A surface crowded with aspartates is difficult to cover, because each buried carboxylate gives up water and needs a polar partner in return. This site on a cyanovirin-N domain-containing protein from Aspergillus posed that problem for a nanobody, with arginines and a few aromatic and aliphatic side chains set among the acids.

Target sequence: MSDSVGHRIKDDRLEGKSTLHYKGLKNDKTWTADQTLNLDKYFGDSDGYFVTPSHGYAEKAKDAEEIREYVDEKRPDEPKLRAHLLRNNGEYRYQGVVLDDYFDVDDDGKLQYL

Starting nanobody sequence: QVQLQESGGGLVQAGGSLRLSCAASGTVSRIKRMGWYRQAPGKEREFVATILEPGSANYADSVKGRFTISRDNAKNTVYLQMNSLKPEDTAVYYCAVLVRGGRLHEYWGQGTQVTVSS

Co-folded model of the target and the binder:
Amino acid sequence: MSDSVGHRIKDDRLEGKSTLHYKGLKNDKTWTADQTLNLDKYFGDSDGYFVTPSHGYAEKAKDAEEIREYVDEKRPDEPKLRAHLLRNNGEYRYQGVVLDDYFDVDDDGKLQYL
Amino acid sequence: QVQLQESGGGLVQAGGSLRLSCAASGTVSRIKRMGWYRQAPGKEREFVATILEPGSANYADSVKGRFTISRDNAKNTVYLQMNSLKPEDTAVYYCAVLVRGGRLHEYWGQGTQVTVSS
Repeated sequence: MSDSVGHRIKDDRLEGKSTLHYKGLKNDKTWTADQTLNLDKYFGDSDGYFVTPSHGYAEKAKDAEEIREYVDEKRPDEPKLRAHLLRNNGEYRYQGVVLDDYFDVDDDGKLQYL
Repeated sequence: QVQLQESGGGLVQAGGSLRLSCAASGTVSRIKRMGWYRQAPGKEREFVATILEPGSANYADSVKGRFTISRDNAKNTVYLQMNSLKPEDTAVYYCAVLVRGGRLHEYWGQGTQVTVSS
């Protein structure tokens, strides 16, 4: 049984460019009500790459989405932030970050930046 | 169930360099974060640097540009390269790891002394 973010949140979706909606699995195995996490507080854009710890990627992003992707055998269905990020030369770079690499779900079912 | 062994501390003159290492052993599952903290005599333990699985690092303002944290995930080992050392860097340096199993659990090493002389 995986302990990754992908297994410990559900109904995850992105509103706008940076507001992640989700329900979290609490330590008592019940789910929270809908919660939000502002991803713009944790990632920035440096020449079209996500950078962290940082902030402010949303104003430089287009087509931002949250999608579930395979990462590895223990993380087969993980939430990933994807966006086209503005480069210094004015072009866009398609990039992504796996939320499980940067967050964990605490005992109250809340995503916490590591 | 997880043991941490720091090494690489010692006495060095101001402006010098040291490299600290910390290896995690035992029943080690996924290490989400590895880090270094320090405690000078009479002061509270303070954050120095952390590094996450993909290599993202965070530093205390007092060490930015002088210290570099890195990790070798295959060896469950974290390193701290300390350059341009100052007397105020004198402290016991502790390794800590945040391990995700069924629960998230933090383990601490016993510490290694770093002394920077003028």

All structures and outcomes were computed, so statements about binding describe predicted interface quality and were never tested experimentally. Each mutant was made from the template, the best design so far, which was initially the starting nanobody. Numbering is sequential along each chain and follows no antibody scheme, and all mutations were in the binder.

## Mutant 1

R30Y in CDR1 was combined with R100F and L104G in CDR3. R30 and R100 had formed salt bridges with target D100 and D104, respectively, and L104 had rested against target D104. The mutant scored far below the template and could not be placed reliably on the target. Aromatic rings cannot replace the charge of arginine, which may have contributed.

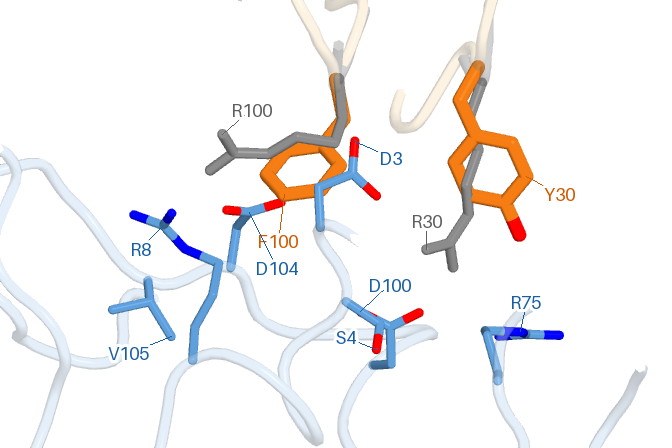
R100F and R30Y overlaid on the template pose near target D100 and D104, with old side chains gray, new ones orange and target residues blue. These views use one predicted model apiece and draw its polar contacts as dashes; the discussion ignores those that don't recur across predictions.

## Mutant 2

R30K and K32R swapped two basic residues. Both had paired with target D100, and K32 had also reached target D104, F103 and L114. Predicted affinity was much lower, and the binding geometry was uncertain. Since charge was conserved, side-chain reach or shape probably mattered at one or both positions.

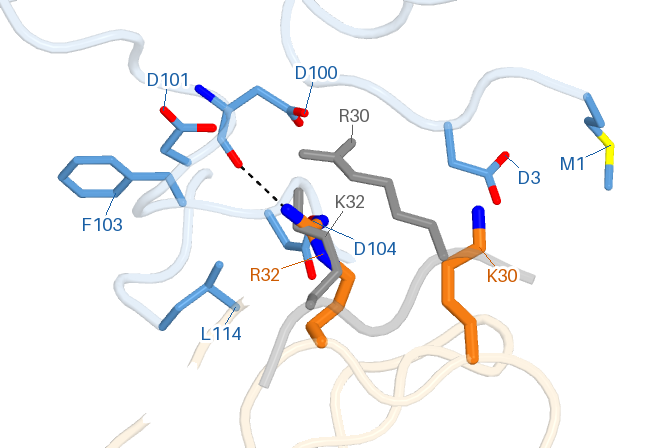
K32R and R30K beside target D100, F103 and D104.

## Mutant 3

R30V, L98I and R103E changed the arginine paired with target D100 and two residues that grazed target L114 and D107. This combination came out far behind in the prediction, with no dependable pose. Removing a salt bridge while adding a carboxylate near an acidic surface was a plausible cause.

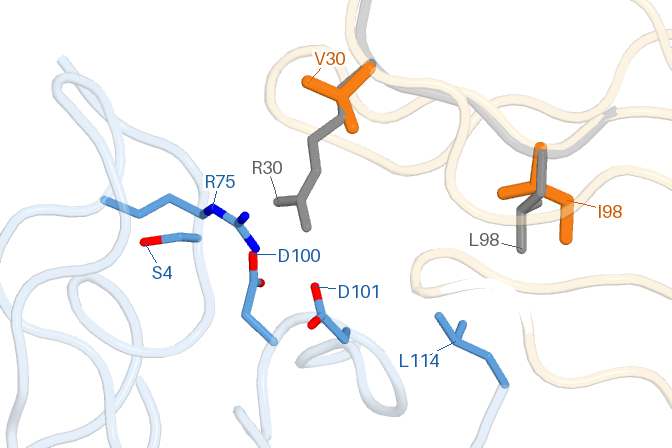
R30V and L98I overlaid on the template pose near target D100 and L114.

## Mutant 4

R30S was accompanied by R33Y and L104R. R30 had paired with target D100, R33 had brushed target L114, and L104 had lain against target D104. The result was a much poorer predicted binder, with no trustworthy contacts to examine. An extra arginine in CDR3 apparently could not stand in for those removed from CDR1.

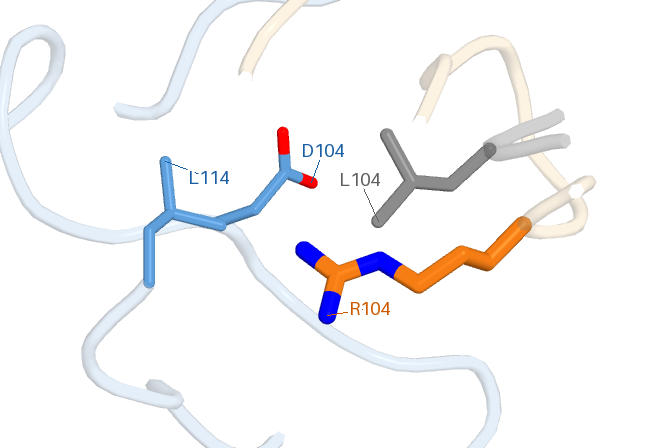
L104R overlaid on the template pose near target D104 and L114.

## Mutant 5

S56G in CDR2 removed a hydroxyl from a residue hydrogen-bonded to the backbone of target T52, while L104Y enlarged the residue against target D104. By the model, this mutant was far less likely to bind. Its placement was unresolved, so contacts could not explain the drop.

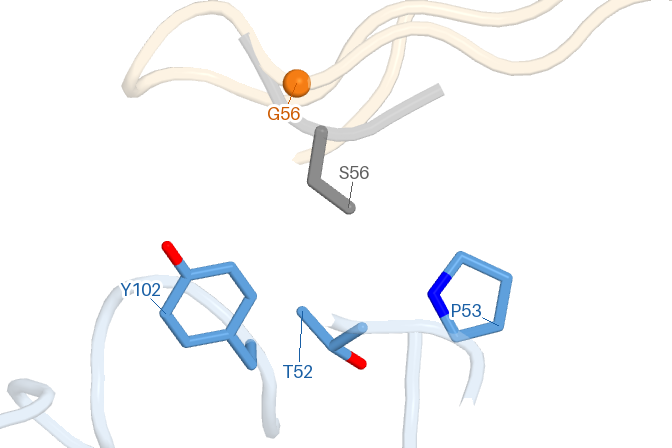
S56G beside target T52, P53 and Y102.

## Mutant 6

S56D and G101N replaced the serine bonded to target T52 and a glycine in marginal contact with target D3. The pair scored far below the template. No reliable complex emerged, and the cause remained unclear.

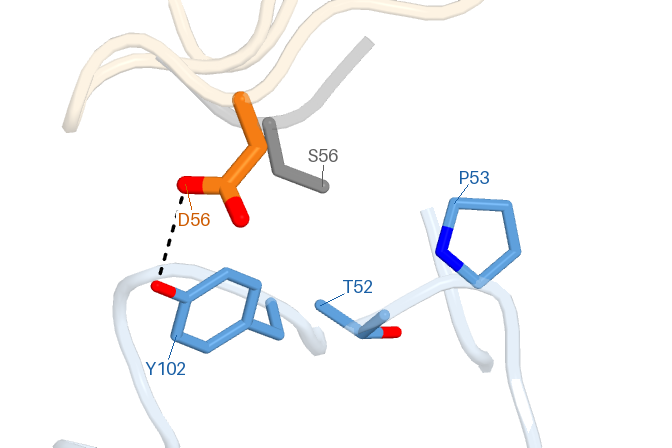
S56D near target T52, P53 and Y102.

## Mutant 7

R30D reversed the charge facing target D100, R33W altered a light contact with target L114, and N58Y replaced the residue against target P53. Predicted affinity was far lower, and the model settled on no pose. Repulsion between the new aspartate and target D100 may have contributed, although the added rings could also have mattered.

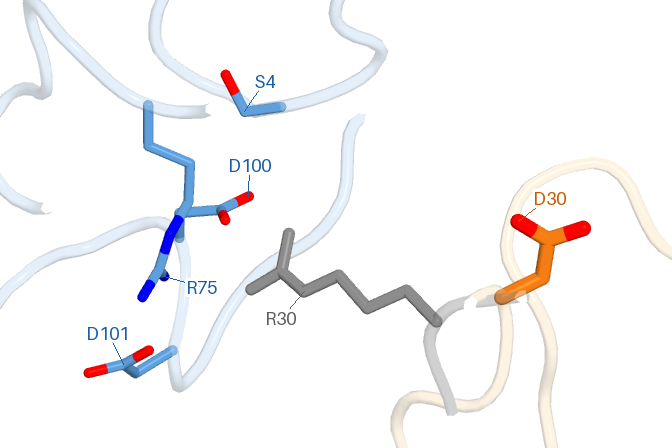
R30D overlaid on the template pose near target R75 and D100.

## Mutant 8

K32D and P54L changed the lysine bridging target D100 and D104 and the proline lying on target D101 and Y102. The mutant came out far behind, without a credible predicted pose. An acid placed between two target carboxylates would probably have turned attraction into repulsion.

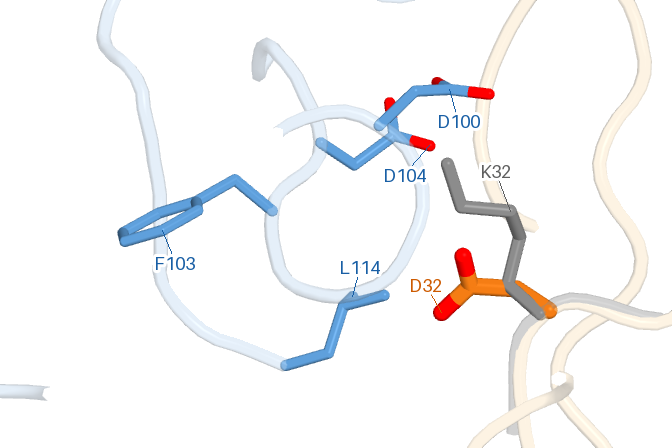
K32D overlaid on the template pose near target D100 and D104.

## Mutant 9

K32R was paired with G101S. K32 had bridged target D100 and D104, hydrogen-bonded to the backbones of target D100 and F103, and touched target L114, whereas G101 had only skimmed target D3. This mutant scored above the template and replaced it.

R32 kept all of the lysine's contacts, S101 had no persistent partner, and binder E53 no longer sat close to the like charge of target D101. That relief, or the broader hydrogen-bonding group of arginine, may have helped. The result also cast suspicion on R30K in mutant 2.

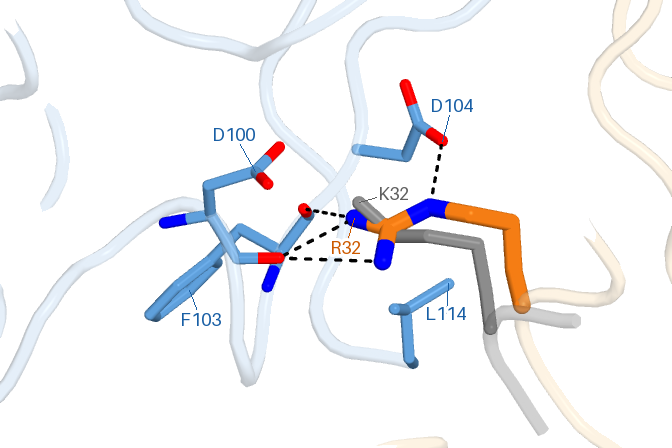
K32R among target D100, F103, D104 and L114.

## Mutant 10

R30K and N58D were made next. In the template, R30 paired with target D100 and touched target M1, while N58 rested on target P53. The mutant was a poorer predicted binder. It adopted a different pose, in which K30 had no steady contact and D58 formed a salt bridge with target K62, close to target D63. The new pairing apparently did not compensate for the original arrangement.

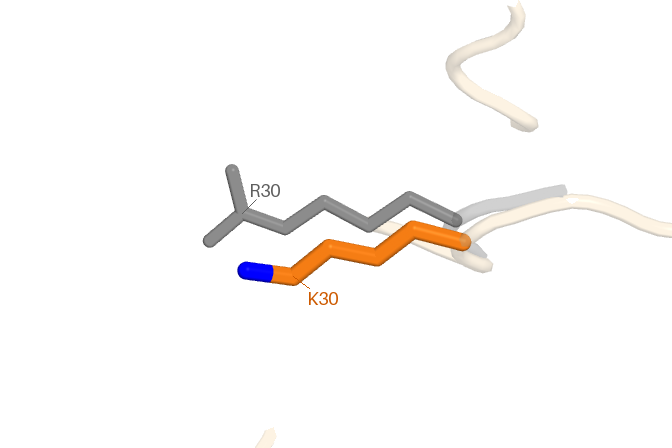
R30K with the old binder overlaid on the new pose and no target residue near enough to draw.

## Mutant 11

R33K, S56D and L98G altered peripheral contacts: R33 and L98 with target L114, and S56 with target T52 and Y102. Binding was much less likely by the model, which found no convincing placement. Such faint contacts did not explain the loss, though glycine may have loosened CDR3.

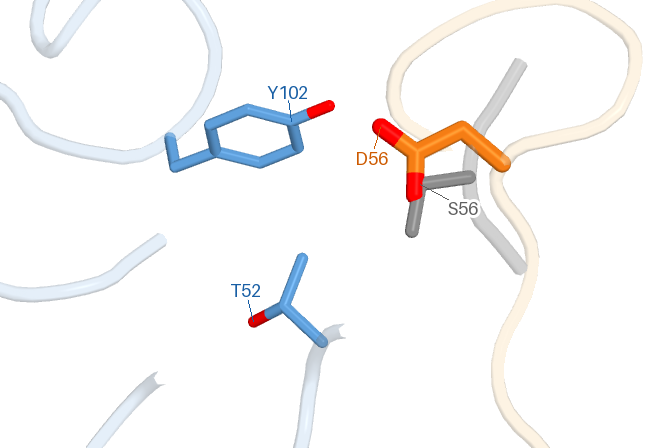
S56D overlaid on the template pose near target T52 and Y102.

## Mutant 12

R30K was combined with L52M and G102Q. R30 had paired with target D100, L52 had covered target Y102 and L114, and the G102 backbone had hydrogen-bonded to target R8. The mutant scored far below the template, and its pose was uncertain. R30K had again accompanied a loss, suggesting that lysine was a poor substitute here, although it was never tested alone.

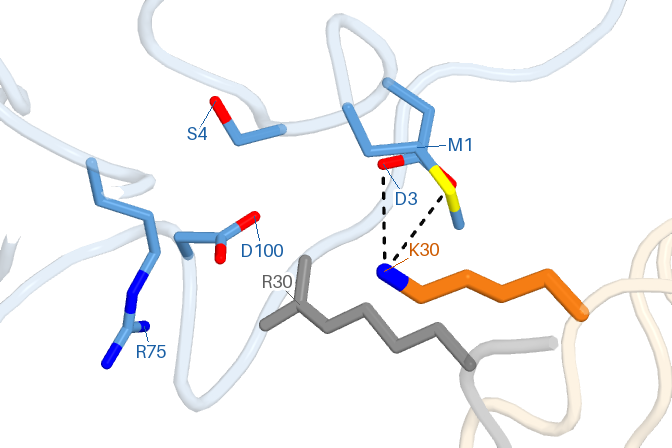
R30K near target M1, R75 and D100.

## Mutant 13

P54V, S101N and R103S were introduced together. P54 had touched target D101, S101 had lacked a stable contact, and R103 had lain against target N27 while pairing with target D107. Predicted affinity was higher, and all three mutations were carried forward.

V54 contacted both target D101 and Y102, S103 hydrogen-bonded to target N27, and N101 remained unengaged. Added nonpolar contact and a compact hydrogen bond may together have outweighed the lost salt bridge.

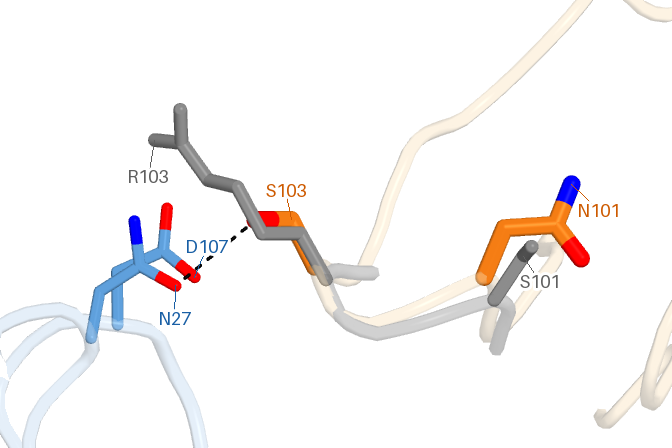
R103S and S101N with target N27 and D107.

## Mutant 14

S29R, S56D and G102D followed. S29 had grazed target D3, S56 had brushed target T52 and Y102, and the G102 backbone had bonded to target R8. The mutant came out ahead in the prediction and became the template.

R29 formed a salt bridge with target D3, despite lying near target R8. D56 packed against and hydrogen-bonded to target Y102, and D102 kept the backbone bond. Binder S103 and the L104 backbone also gained hydrogen bonds to target D107. This wider polar network was a likely source of the gain, though no single mutation could be credited. S56D had also appeared in two much poorer mutants, so its effect may have depended on context.

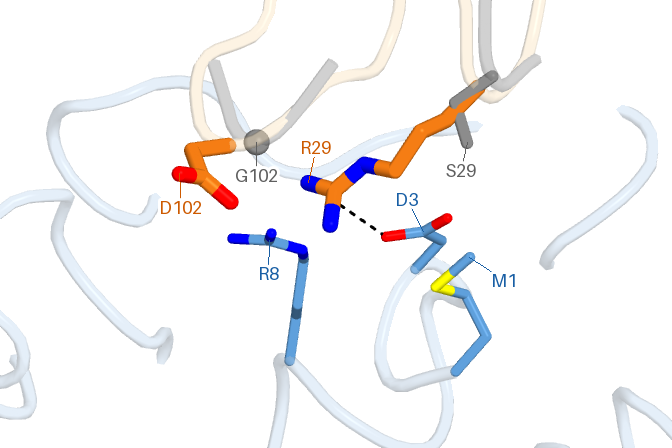
S29R and G102D near target M1, D3 and R8.

## Mutant 15

R29F and R100W put rings in place of the arginines paired with target D3 and D104, respectively. R100 had also bonded to the backbone of target V105. The result was a far poorer predicted binder.

F29 lay against target M1 and D3, and W100 against target D3 and R8, but both salt bridges were gone. Hydrogen bonds from binder R30, D102 and S103 were also lost. Packing alone seemed unable to replace the polar interactions.

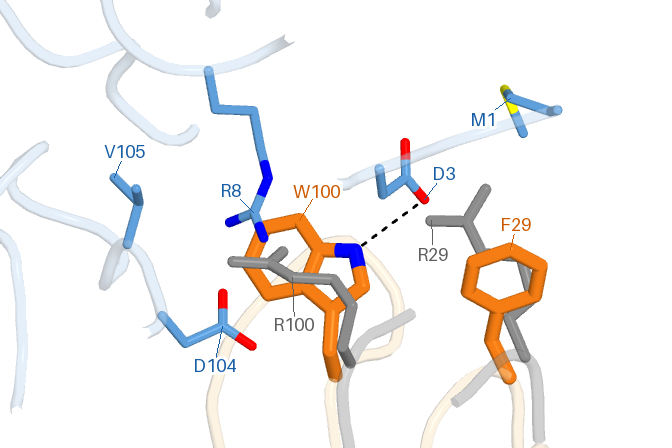
R100W and R29F near target D3, R8 and D104.

## Mutant 16

L52N and D56W changed two residues in contact with target Y102, of which the leucine had also touched target L114. Predicted affinity was much lower. N52 only grazed target D101, W56 lay on target T52 and P53, and binder V54 lost its contact with target Y102. The retreat of CDR2 from that tyrosine probably accounted for the decline.

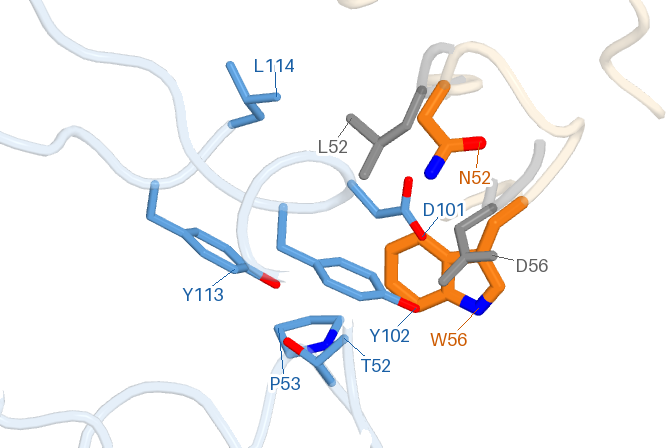
D56W and L52N with target T52, P53, Y102 and L114.

## Mutant 17

R33K and L104S were tested together. R33 had lightly touched target Y113 and L114, while L104 had rested on target D104 and D106 and bonded through its backbone to target D107. The mutant scored far below the template.

The pose shifted, bringing K33 to target I67 and the backbone of target R68. S104 had no lasting contact, and binder R29 lost its salt bridge with target D3. Either original residue may have helped hold the binder in register.

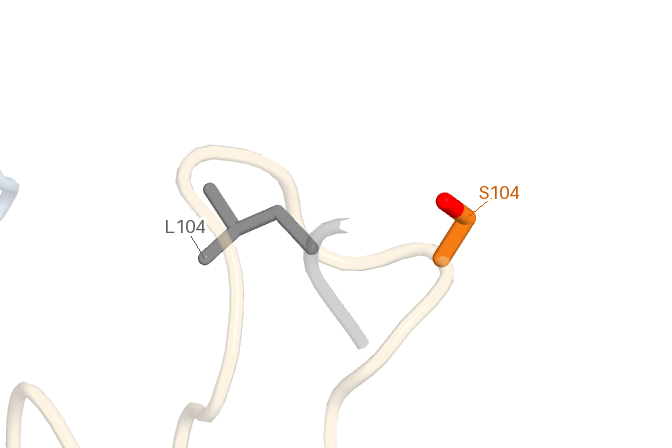
L104S with the old binder overlaid on the new pose and no target residue within drawing range.

## Mutant 18

R32I and R100T replaced both arginines paired with target D104, of which R32 had also paired with target D100. The model rated this mutant far less likely to bind and gave it no reliable orientation. Short, neutral side chains presumably left those carboxylates without partners.

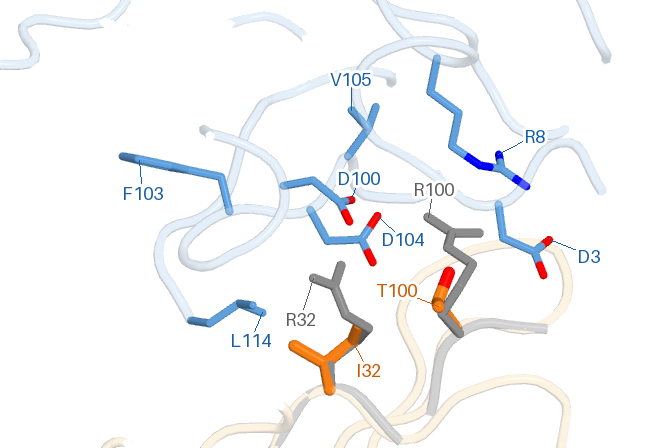
R32I and R100T overlaid on the template pose near target D100 and D104.

## Mutant 19

R32W and R100L changed the same arginines, and S103G removed a serine hydrogen-bonded to target N27 and D107. This combination came out far behind in the prediction, with its placement undetermined. Larger nonpolar groups seemed no more able to satisfy the aspartates, although losing the serine may also have counted.

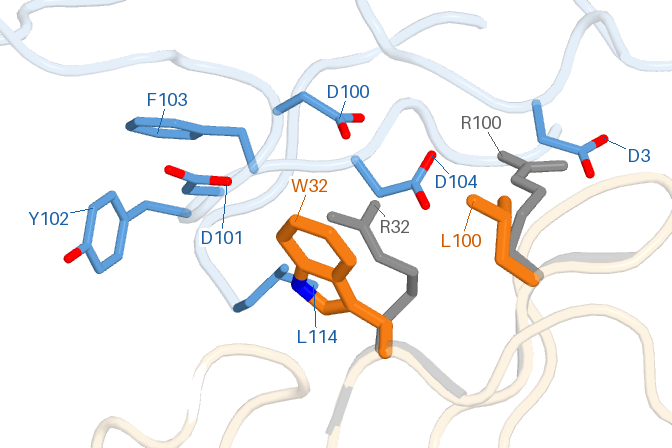
R32W and R100L overlaid on the template pose near target D100, F103 and D104.

## The final design and the site's preferences

Mutant 14 was the best design overall, with a confidently modelled interface and far higher predicted affinity than the starting nanobody. It carried S29R, K32R, P54V, S56D, G101N, G102D and R103S.

Final sequence: QVQLQESGGGLVQAGGSLRLSCAASGTVRRIRRMGWYRQAPGKEREFVATILEVGDANYADSVKGRFTISRDNAKNTVYLQMNSLKPEDTAVYYCAVLVRNDSLHEYWGQGTQVTVSS

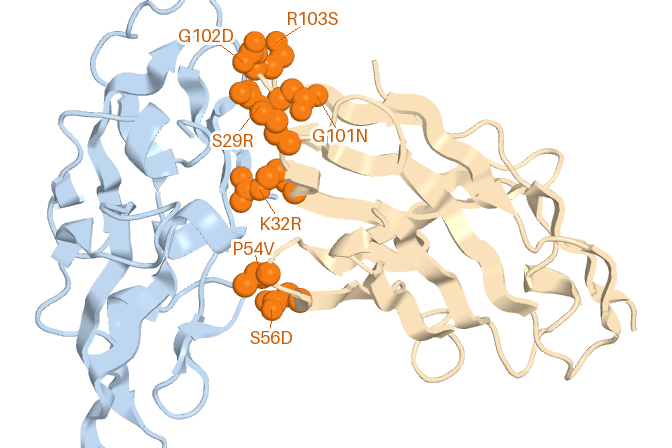
The final complex, with the target pale blue, the binder pale orange and side chains that differ from the start shown as orange spheres.

The predictions favored arginine at binder positions 29, 30, 32 and 100, where it paired with target D3, D100 and D104. The last three also hydrogen-bonded to the target backbone. In CDR2, they favored aliphatic L52 and V54 against target Y102, with L52 extending to target L114, D56 supplying a hydrogen bond to the tyrosine, and N58 resting on target P53. In CDR3, they favored a small polar residue at 103 for target N27 and D107, and leucine at 104 against target D104 and D106.

Because mutations always came in groups, these preferences remain inferences. Placement of charge appeared to matter more than its total, since improved designs also shed an arginine and gained aspartates. The predictions argued against neutral or acidic replacements for the four anchoring arginines, against lysine at position 30, and against trading the leucines at 52 and 104 for small or polar side chains.